The chemical problem here is a mixed surface. The target, a DUF6705 domain-containing protein from Chryseobacterium, presents strands and loops on which aromatic side chains sit among small polar and charged ones. A binder has to cover the greasy parts while leaving the polar groups with partners, whether its own side chains or water.

Target sequence: MKINIIIFLLIGSVFCKAQQEYPINTMPFNLPPNSYIKDFNNELNPYIGTWLSEYNGQQITLYINKVINKNFSYKDKIYFKDAIIVKYIIKNNLGNILQSTIENNDDKRNFISHTVINTASNQLGLYYTGADCGIGWGSIEIKKLNSTQISWSYYPNSTTLNNITCPNVVDTKIYLPETENLVFTKQ

Starting design, a 63-residue helical minibinder: MSEISEMIKQQMEYFKKHLVKNEKSLKVLEEGEKEAKELEDNGITIDELLTFFEILEQRLYQA

Predicted complex (target, then binder):
Amino acid sequence: MKINIIIFLLIGSVFCKAQQEYPINTMPFNLPPNSYIKDFNNELNPYIGTWLSEYNGQQITLYINKVINKNFSYKDKIYFKDAIIVKYIIKNNLGNILQSTIENNDDKRNFISHTVINTASNQLGLYYTGADCGIGWGSIEIKKLNSTQISWSYYPNSTTLNNITCPNVVDTKIYLPETENLVFTKQ
Amino acid sequence: MSEISEMIKQQMEYFKKHLVKNEKSLKVLEEGEKEAKELEDNGITIDELLTFFEILEQRLYQA
């Protein structure tokens, strides 16, 4: 029984394979497959919440959440990373919804968590994949200003519509605030 | 110009304007442009391209 217990424990340890964890700013390049890039210090947490701003008479609400251990792939390598998911609602001055991503699946790339943390600048970099047909895709920069405020900067790229990938007529208007340093306040 | 090629061009212009701040970050961007061209030639997906943009942005911040 003692020998069998020792053999069983050794066999168990050989078959017990832990996911290797790395700090949140680790590049995924030379990591083992299935590595986990983890937010050990909760550097993403200050951005979590519901944030409100007004821009050109429109009300913009951001719903920022953290997703743990989100699946990514690059050059056929699978890795996992803690990430930010942002959903939004934009209303006109009458309270009518102009655009909303609140019902989007977290696997959609609207306000996706390709997240770059710049600790020197207390800043979050995000990529917006756009609305229908990629309209408005581009870079978003969010800075934490204090416990109740973030700043928003958005740099949309132009989109060339393609009959194969975008066969239907779509709204080409960019609703998200195309500006720099717009302050959002935590609700 | 293909959709991928246009995306690369526009995103590299963003990086050059906003994240290149010294000679080191300029070199990182130039190397990133070469890598992006190789990825395009090998047939990347949009998801892979966005992951590459995240990686390049992280390199630029660290430069």

Nothing here is measured in a lab: the structures are predicted, and each effect is judged from a computed score for the interface. The binder starts out touching the target mainly through helices 1 and 3, and each step is compared with the best design so far.

Step 1 is Q11L/Y61I. In binder helix 1, Q11 hydrogen bonds to the target's S139 and N157, while Y61 in helix 3 lies against target V116 and N118 and hydrogen bonds to Q123. Computed binding goes down. L11 touches target Y127, and I61 keeps only N118. Neither side chain can hydrogen bond, and the new nonpolar contact apparently does not cover the losses.

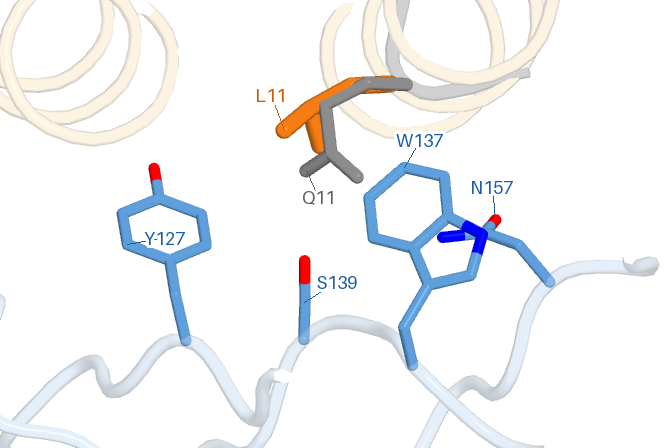
Q11L near target Y127, W137, S139 and N157, with the old side chain in gray, the new one in orange and target residues in blue. Throughout, dashed lines are the polar contacts of just the one model drawn; the description keeps to bonds found in a majority of the models.

Step 2, Q11R/E35L, replaces the same glutamine along with E35 in helix 2, which has a hydrogen bond to target Y74 and a salt bridge to K75. The pair is expected to reduce affinity sharply. R11 still bonds to target S139 and reaches Y127, while L35 has no lasting contact. Binder F53 and E57 both lose their hold on that tyrosine, so the bulky arginine may be disturbing its neighbors.

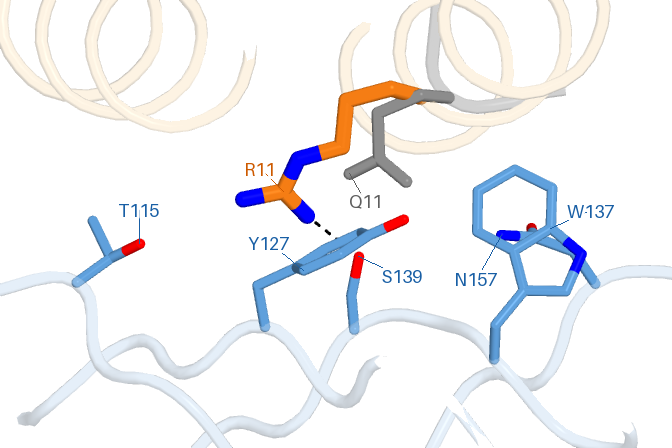
Q11R with target T115, Y127, W137, S139 and N157.

Step 3 tries Q10R/Y61R. Q10 in helix 1 rests on target N157 and S158, bonding to both the side chain and backbone of the serine, and Y61 covers target V116, N118 and Q123. This variant is far inferior by the score. R10 loses the backbone bond, and R61 trades all the tyrosine's contacts for a salt bridge to target E141. An exposed ion pair competes with water, which may make it a poor substitute for a fitted ring.

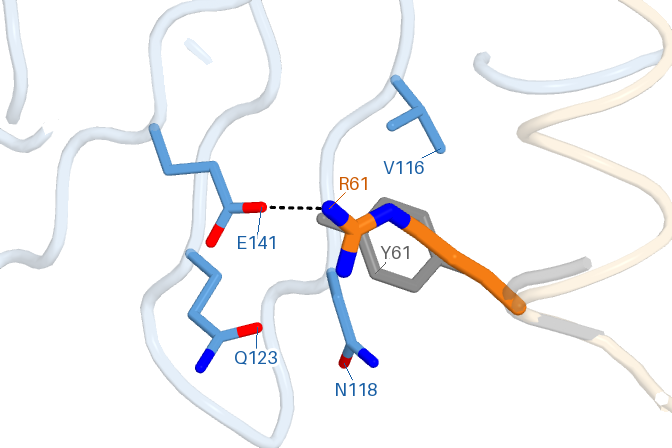
Y61R with target V116, N118, Q123 and E141.

In step 4, T51I/F52Y changes two helix 3 residues that both lean on target Y74. Computed binding is essentially unchanged, and the starting design stays. Both replacements still touch that ring, I51 adds target H114, and binder E35 lets go of target Y74 and K75. This edge seems to accept modest changes in size and polarity.

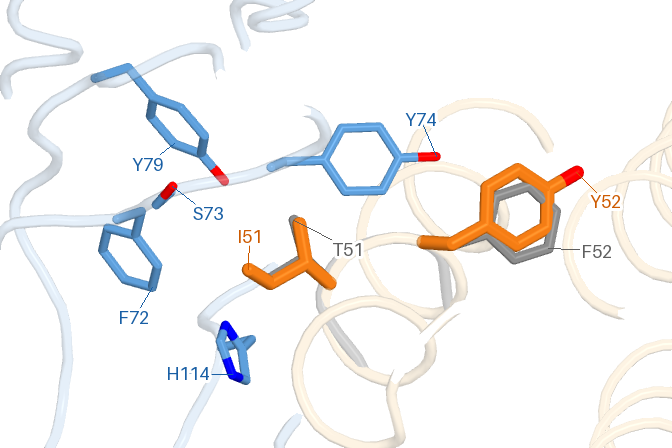
T51I/F52Y with target F72, S73, Y74, Y79 and H114.

Step 5 is D47E/E48T, early in helix 3. D47 only grazes target H114, and E48 sits near the like charge of target D76. The variant underperforms badly in silico. No reliable binding pose emerges, so there are no new contacts to interpret, and the sparse original ones do not explain the drop.

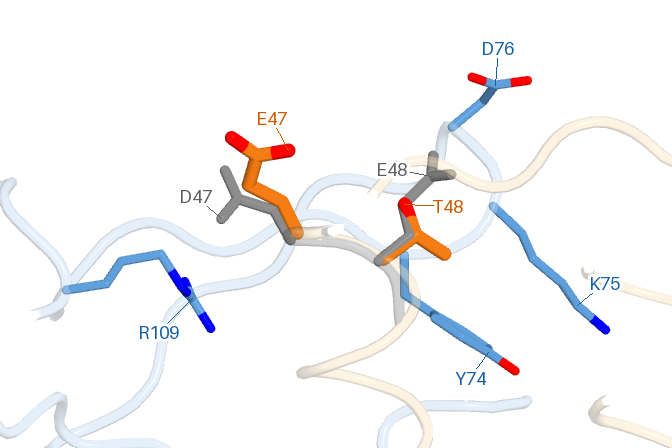
D47E/E48T laid onto the earlier design's pose, with target Y74, K75, D76 and R109.

Step 6, D47N/E48Q, turns those two acids, beside target H114 and D76 respectively, into amides. Computed binding falls steeply. The binder settles in a different pose, with N47 on target T115 and V116 and Q48 on Y127. Perhaps the acids help orient the binder, or stabilize the start of their helix, where negative charge is generally favorable.

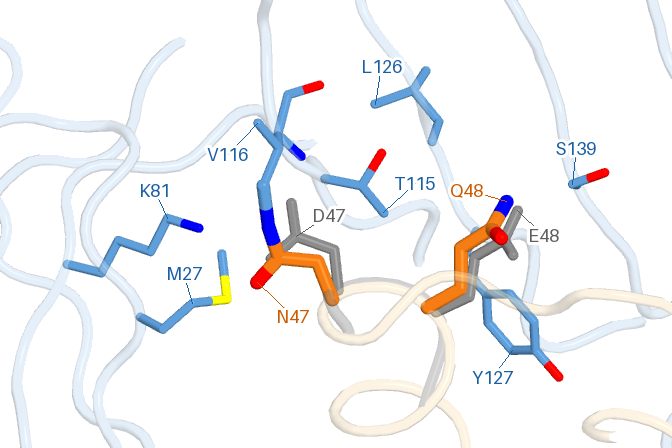
D47N/E48Q with the old binder laid onto the new pose, near target M27, T115, V116 and Y127.

Step 7 brings Q10M/R59F, replacing the glutamine bonded to target S158 and a helix 3 arginine that lies across target M27 and F29. The result is inferior by the score. F59 keeps both of the arginine's partners, and M10 touches target W137, N157 and S158 without hydrogen bonding. Losing the bonds to the serine is the more visible cost, though the two swaps cannot be separated.

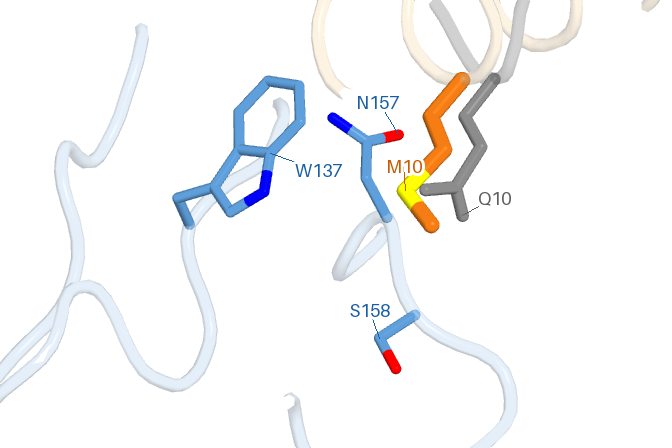
Q10M with target W137, N157 and S158.

Step 8 is Y14W/F53H. Y14 in helix 1 contacts target S139 and Y155 and hydrogen bonds to E141. F53 in helix 3 sits against target Y127 and W137, with a backbone bond to the tyrosine. These swaps are expected to reduce affinity. W14 keeps its neighbors but loses the hydrogen bond, and H53 only brushes target Y127. Any aromatic ring, it seems, will not do: the tyrosine hydroxyl and the larger, nonpolar phenyl ring may each matter.

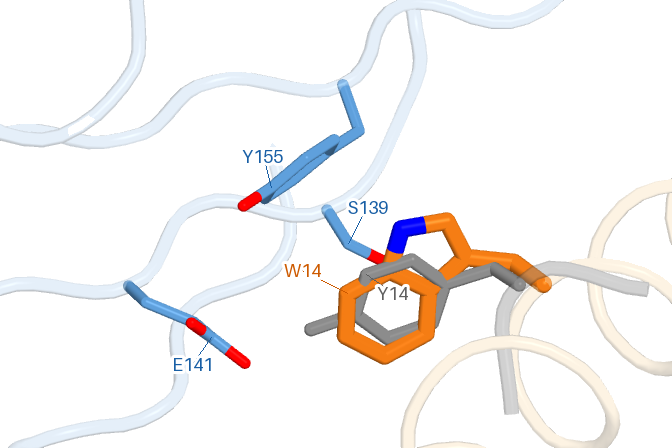
Y14W with target S139, E141 and Y155.

Step 9 combines H18F/E54K. H18 in helix 1 touches target Y155. E54 in helix 3 forms a salt bridge with target K81, bonds to H114 and the T115 backbone, and contacts T115 and V116. Computed binding goes down a long way. F18 stays on target Y155, but K54 retains only a contact with T115. Placing a positive charge near the target's lysine is the likelier problem.

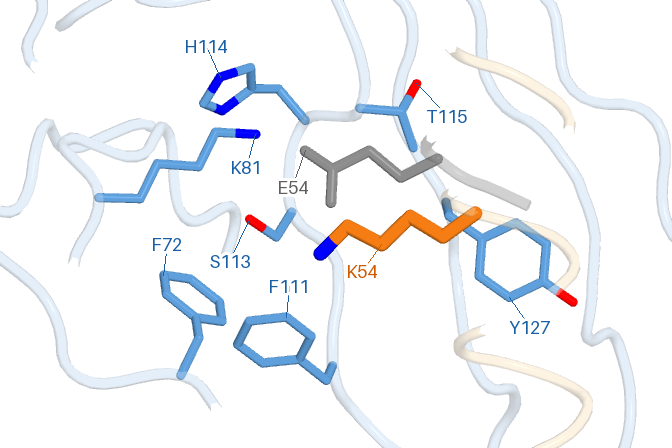
E54K with surrounding target residues, including K81, H114, T115 and Y127.

Step 10, Q10N/Y61F, shortens the glutamine on target N157 and S158 and removes the hydroxyl from the tyrosine bonded to target Q123. It underperforms in silico. N10 touches target W137 and N157 but misses S158, while F61 keeps V116 and N118 without the Q123 bond. Every replacement tried at these two positions gives up a hydrogen bond, suggesting that reach and polar tips count, although each came with a second swap.

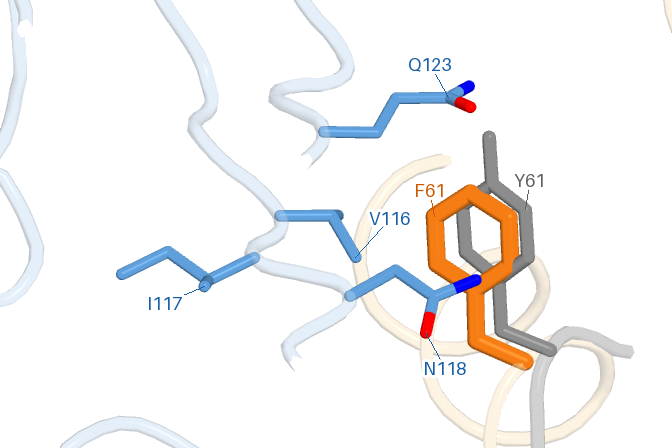
Y61F with target V116, I117, N118 and Q123.

Step 11 is E54Q/I55Q. E54 pairs with target K81, and its neighbor I55 nestles against target P28, F29 and Y74. Predicted affinity is lower. Q54 preserves the bonds to target H114 and T115 but has no salt bridge, and Q55 loses target Y74. Both the missing charge and an amide in a hydrophobic patch are plausible costs.

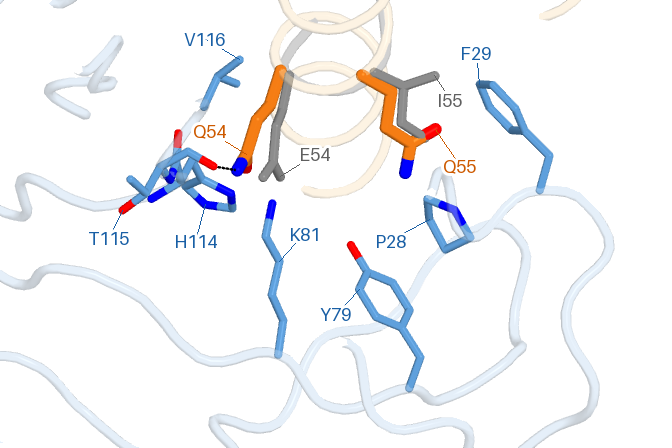
E54Q/I55Q with target P28, F29, K81, H114, T115 and V116.

Step 12 makes I44L/L50F. I44 is in a binder loop with no persistent target contact, and L50 in helix 3 just skims target H114 and T129. The variant outperforms the starting design in silico and becomes the best design so far, so both swaps carry forward. L44 stays off the target, whereas F50 contacts target H114, Y127, T129 and W137. The ring probably fills space that leucine left open, though a contribution from the loop cannot be excluded.

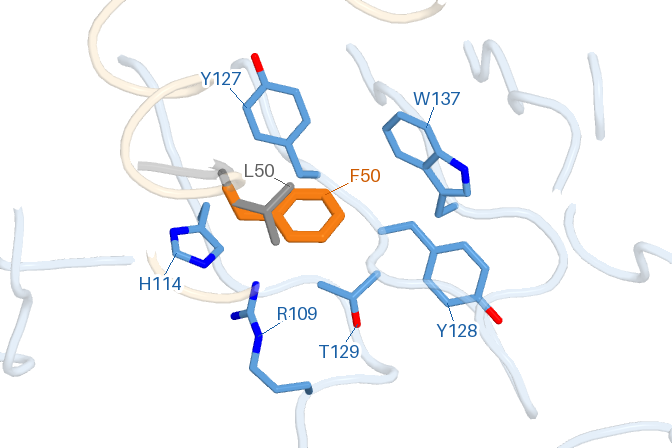
L50F with target R109, H114, Y127, T129 and W137.

On that background, step 13 tries M7F/F53T. M7 in helix 1 rests on target W137, and F53 on both Y127 and W137. A large reduction in affinity is expected. F7 still meets the tryptophan, but T53 makes no stable contact, and binder F50 also comes off target W137. As with histidine earlier, a smaller, more polar residue at 53 appears to leave the target's aromatic pair poorly covered.

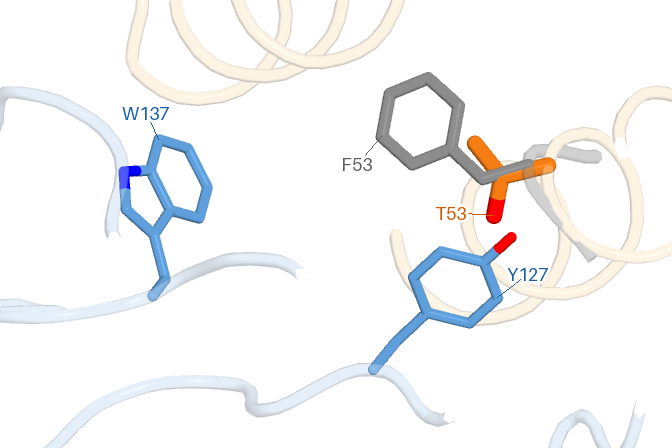
F53T with target Y127 and W137.

Step 14 is Q58Y/R59D, in helix 3. Q58 bonds to the backbone of target N25 and touches M27 and V116, while R59 covers target M27 and F29. The design is inferior by the score. Y58 keeps only target M27, D59 loses contact, and binder Q62 drops its own bond to the N25 backbone. A short carboxylate likely cannot replace the long arginine stem on this greasy loop.

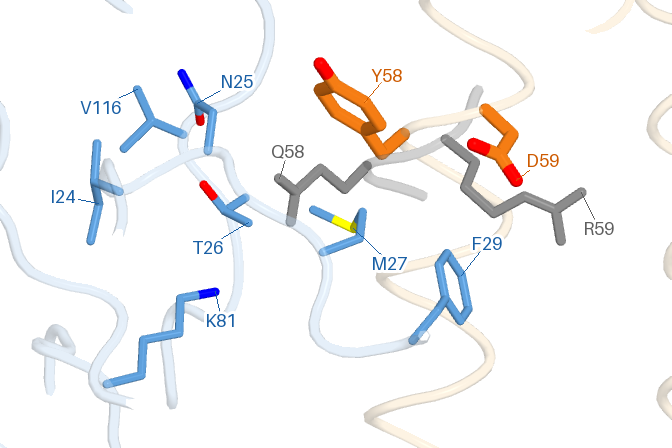
Q58Y/R59D with target N25, M27, F29 and V116.

Step 15, Q11M/Q58M, replaces the glutamine bonded to target S139 and N157 and the one bonded to the target N25 backbone. Computed binding holds about level, and the swaps are not kept. M11 lies on target Y127 and W137, and M58 on N25, M27 and V116. Flexible methionines may repay the lost hydrogen bonds with packing, so those bonds look negotiable if the replacement fits.

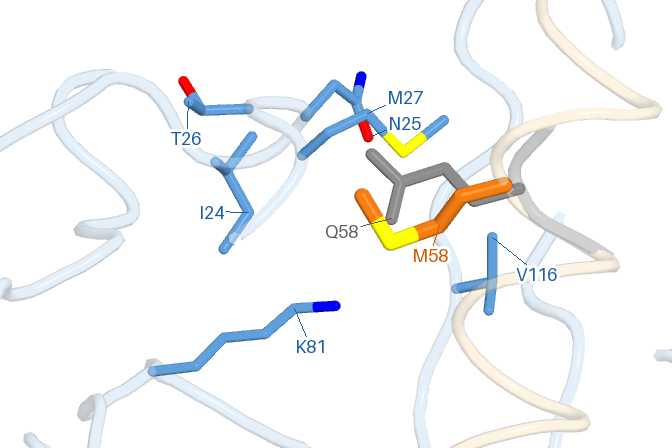
Q58M with target N25, T26, M27, K81 and V116.

Step 16 is F50H/I55M. F50 sits among target H114, Y127, T129 and W137, and I55 against target P28, F29 and Y74. This pair is expected to enhance affinity, and it carries forward as the best design so far. H50 gives up target H114 but keeps the other three and adds a hydrogen bond to Y127, while M55 keeps all of isoleucine's partners. Elsewhere, binder E3 gains a bond to target N162 and binder Q62 reaches target M27, as binder E35 and F52 release target Y74. A ring that also hydrogen bonds and a more adaptable hydrophobic chain could both be helping.

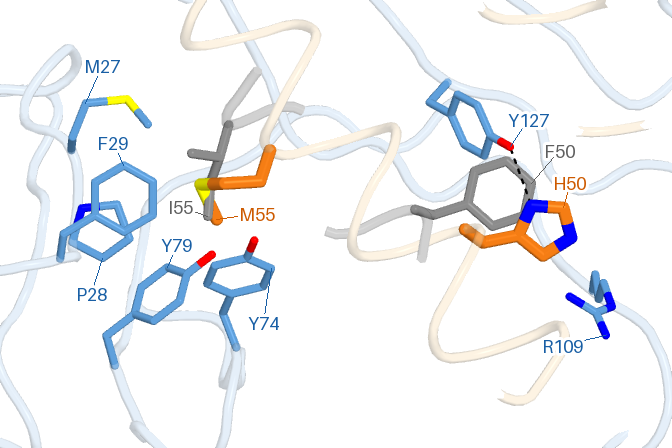
F50H/I55M with target P28, F29, Y74, R109 and Y127.

Step 17 tries E3R/T51I. E3, near the start of helix 1, bonds to target N162, and T51 touches target Y74. Computed binding goes down, so neither swap is kept. R3 bonds instead to target T165 and the C133 backbone, I51 stays on Y74, and binder R59 and Q62 lose target F29 and M27, respectively. Since T51I was tolerated alongside F52Y, the charge reversal is the likelier cause, although the background has changed.

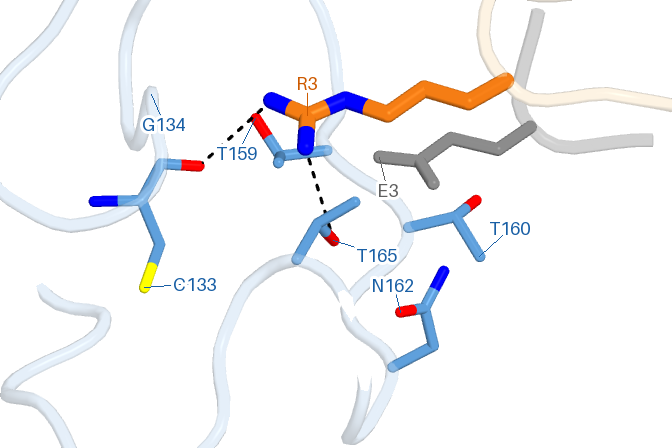
E3R with target C133, T160, N162 and T165.

The best design overall comes from step 16 and differs from the start by I44L/L50H/I55M. It is far superior to the start by the score, and its interface is predicted with confidence.

Final sequence: MSEISEMIKQQMEYFKKHLVKNEKSLKVLEEGEKEAKELEDNGLTIDELHTFFEMLEQRLYQA

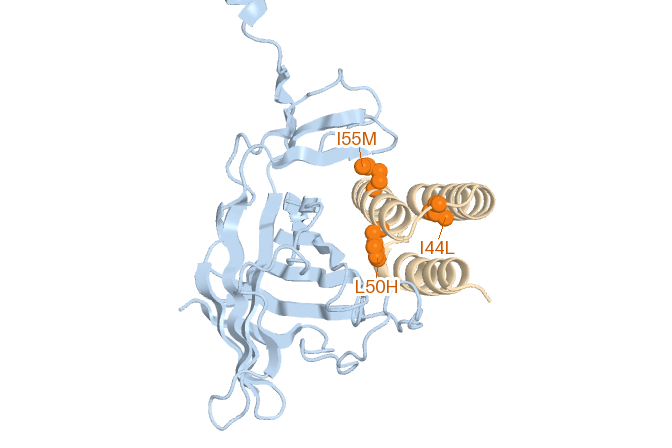
The final complex, with the target in pale blue, the binder in pale orange and the side chains that differ from the start as orange spheres.

The predictions favor a binder that covers two hydrophobic patches. Against target Y127 and W137, they favor phenylalanine at binder position 53 and a ring at 50, with histidine there in the best combination. Against target P28, F29 and Y74, they favor a nonpolar chain such as methionine at 55, with the long R59 alongside.

Around these patches, the favored side chains have polar tips and enough reach: binder Q10 for target S158, Y14 for target E141, Y61 for target Q123 and E3 for target N162. Glutamate also remains the choice at binder position 54, although its salt bridge to target K81 is absent from the final model. Binder positions 51 and 52 seem more forgiving, 11 and 58 accept methionine together, and the contacts of binder E35 look dispensable.

Because all swaps came in pairs, the warnings are inferences too. The predictions argue against shrinking binder F53, making position 55 polar, putting a short acid at 59, introducing positive charge at 3, 10, 11, 54 or 61, and changing D47 and E48 together, however little those two appear to touch the target.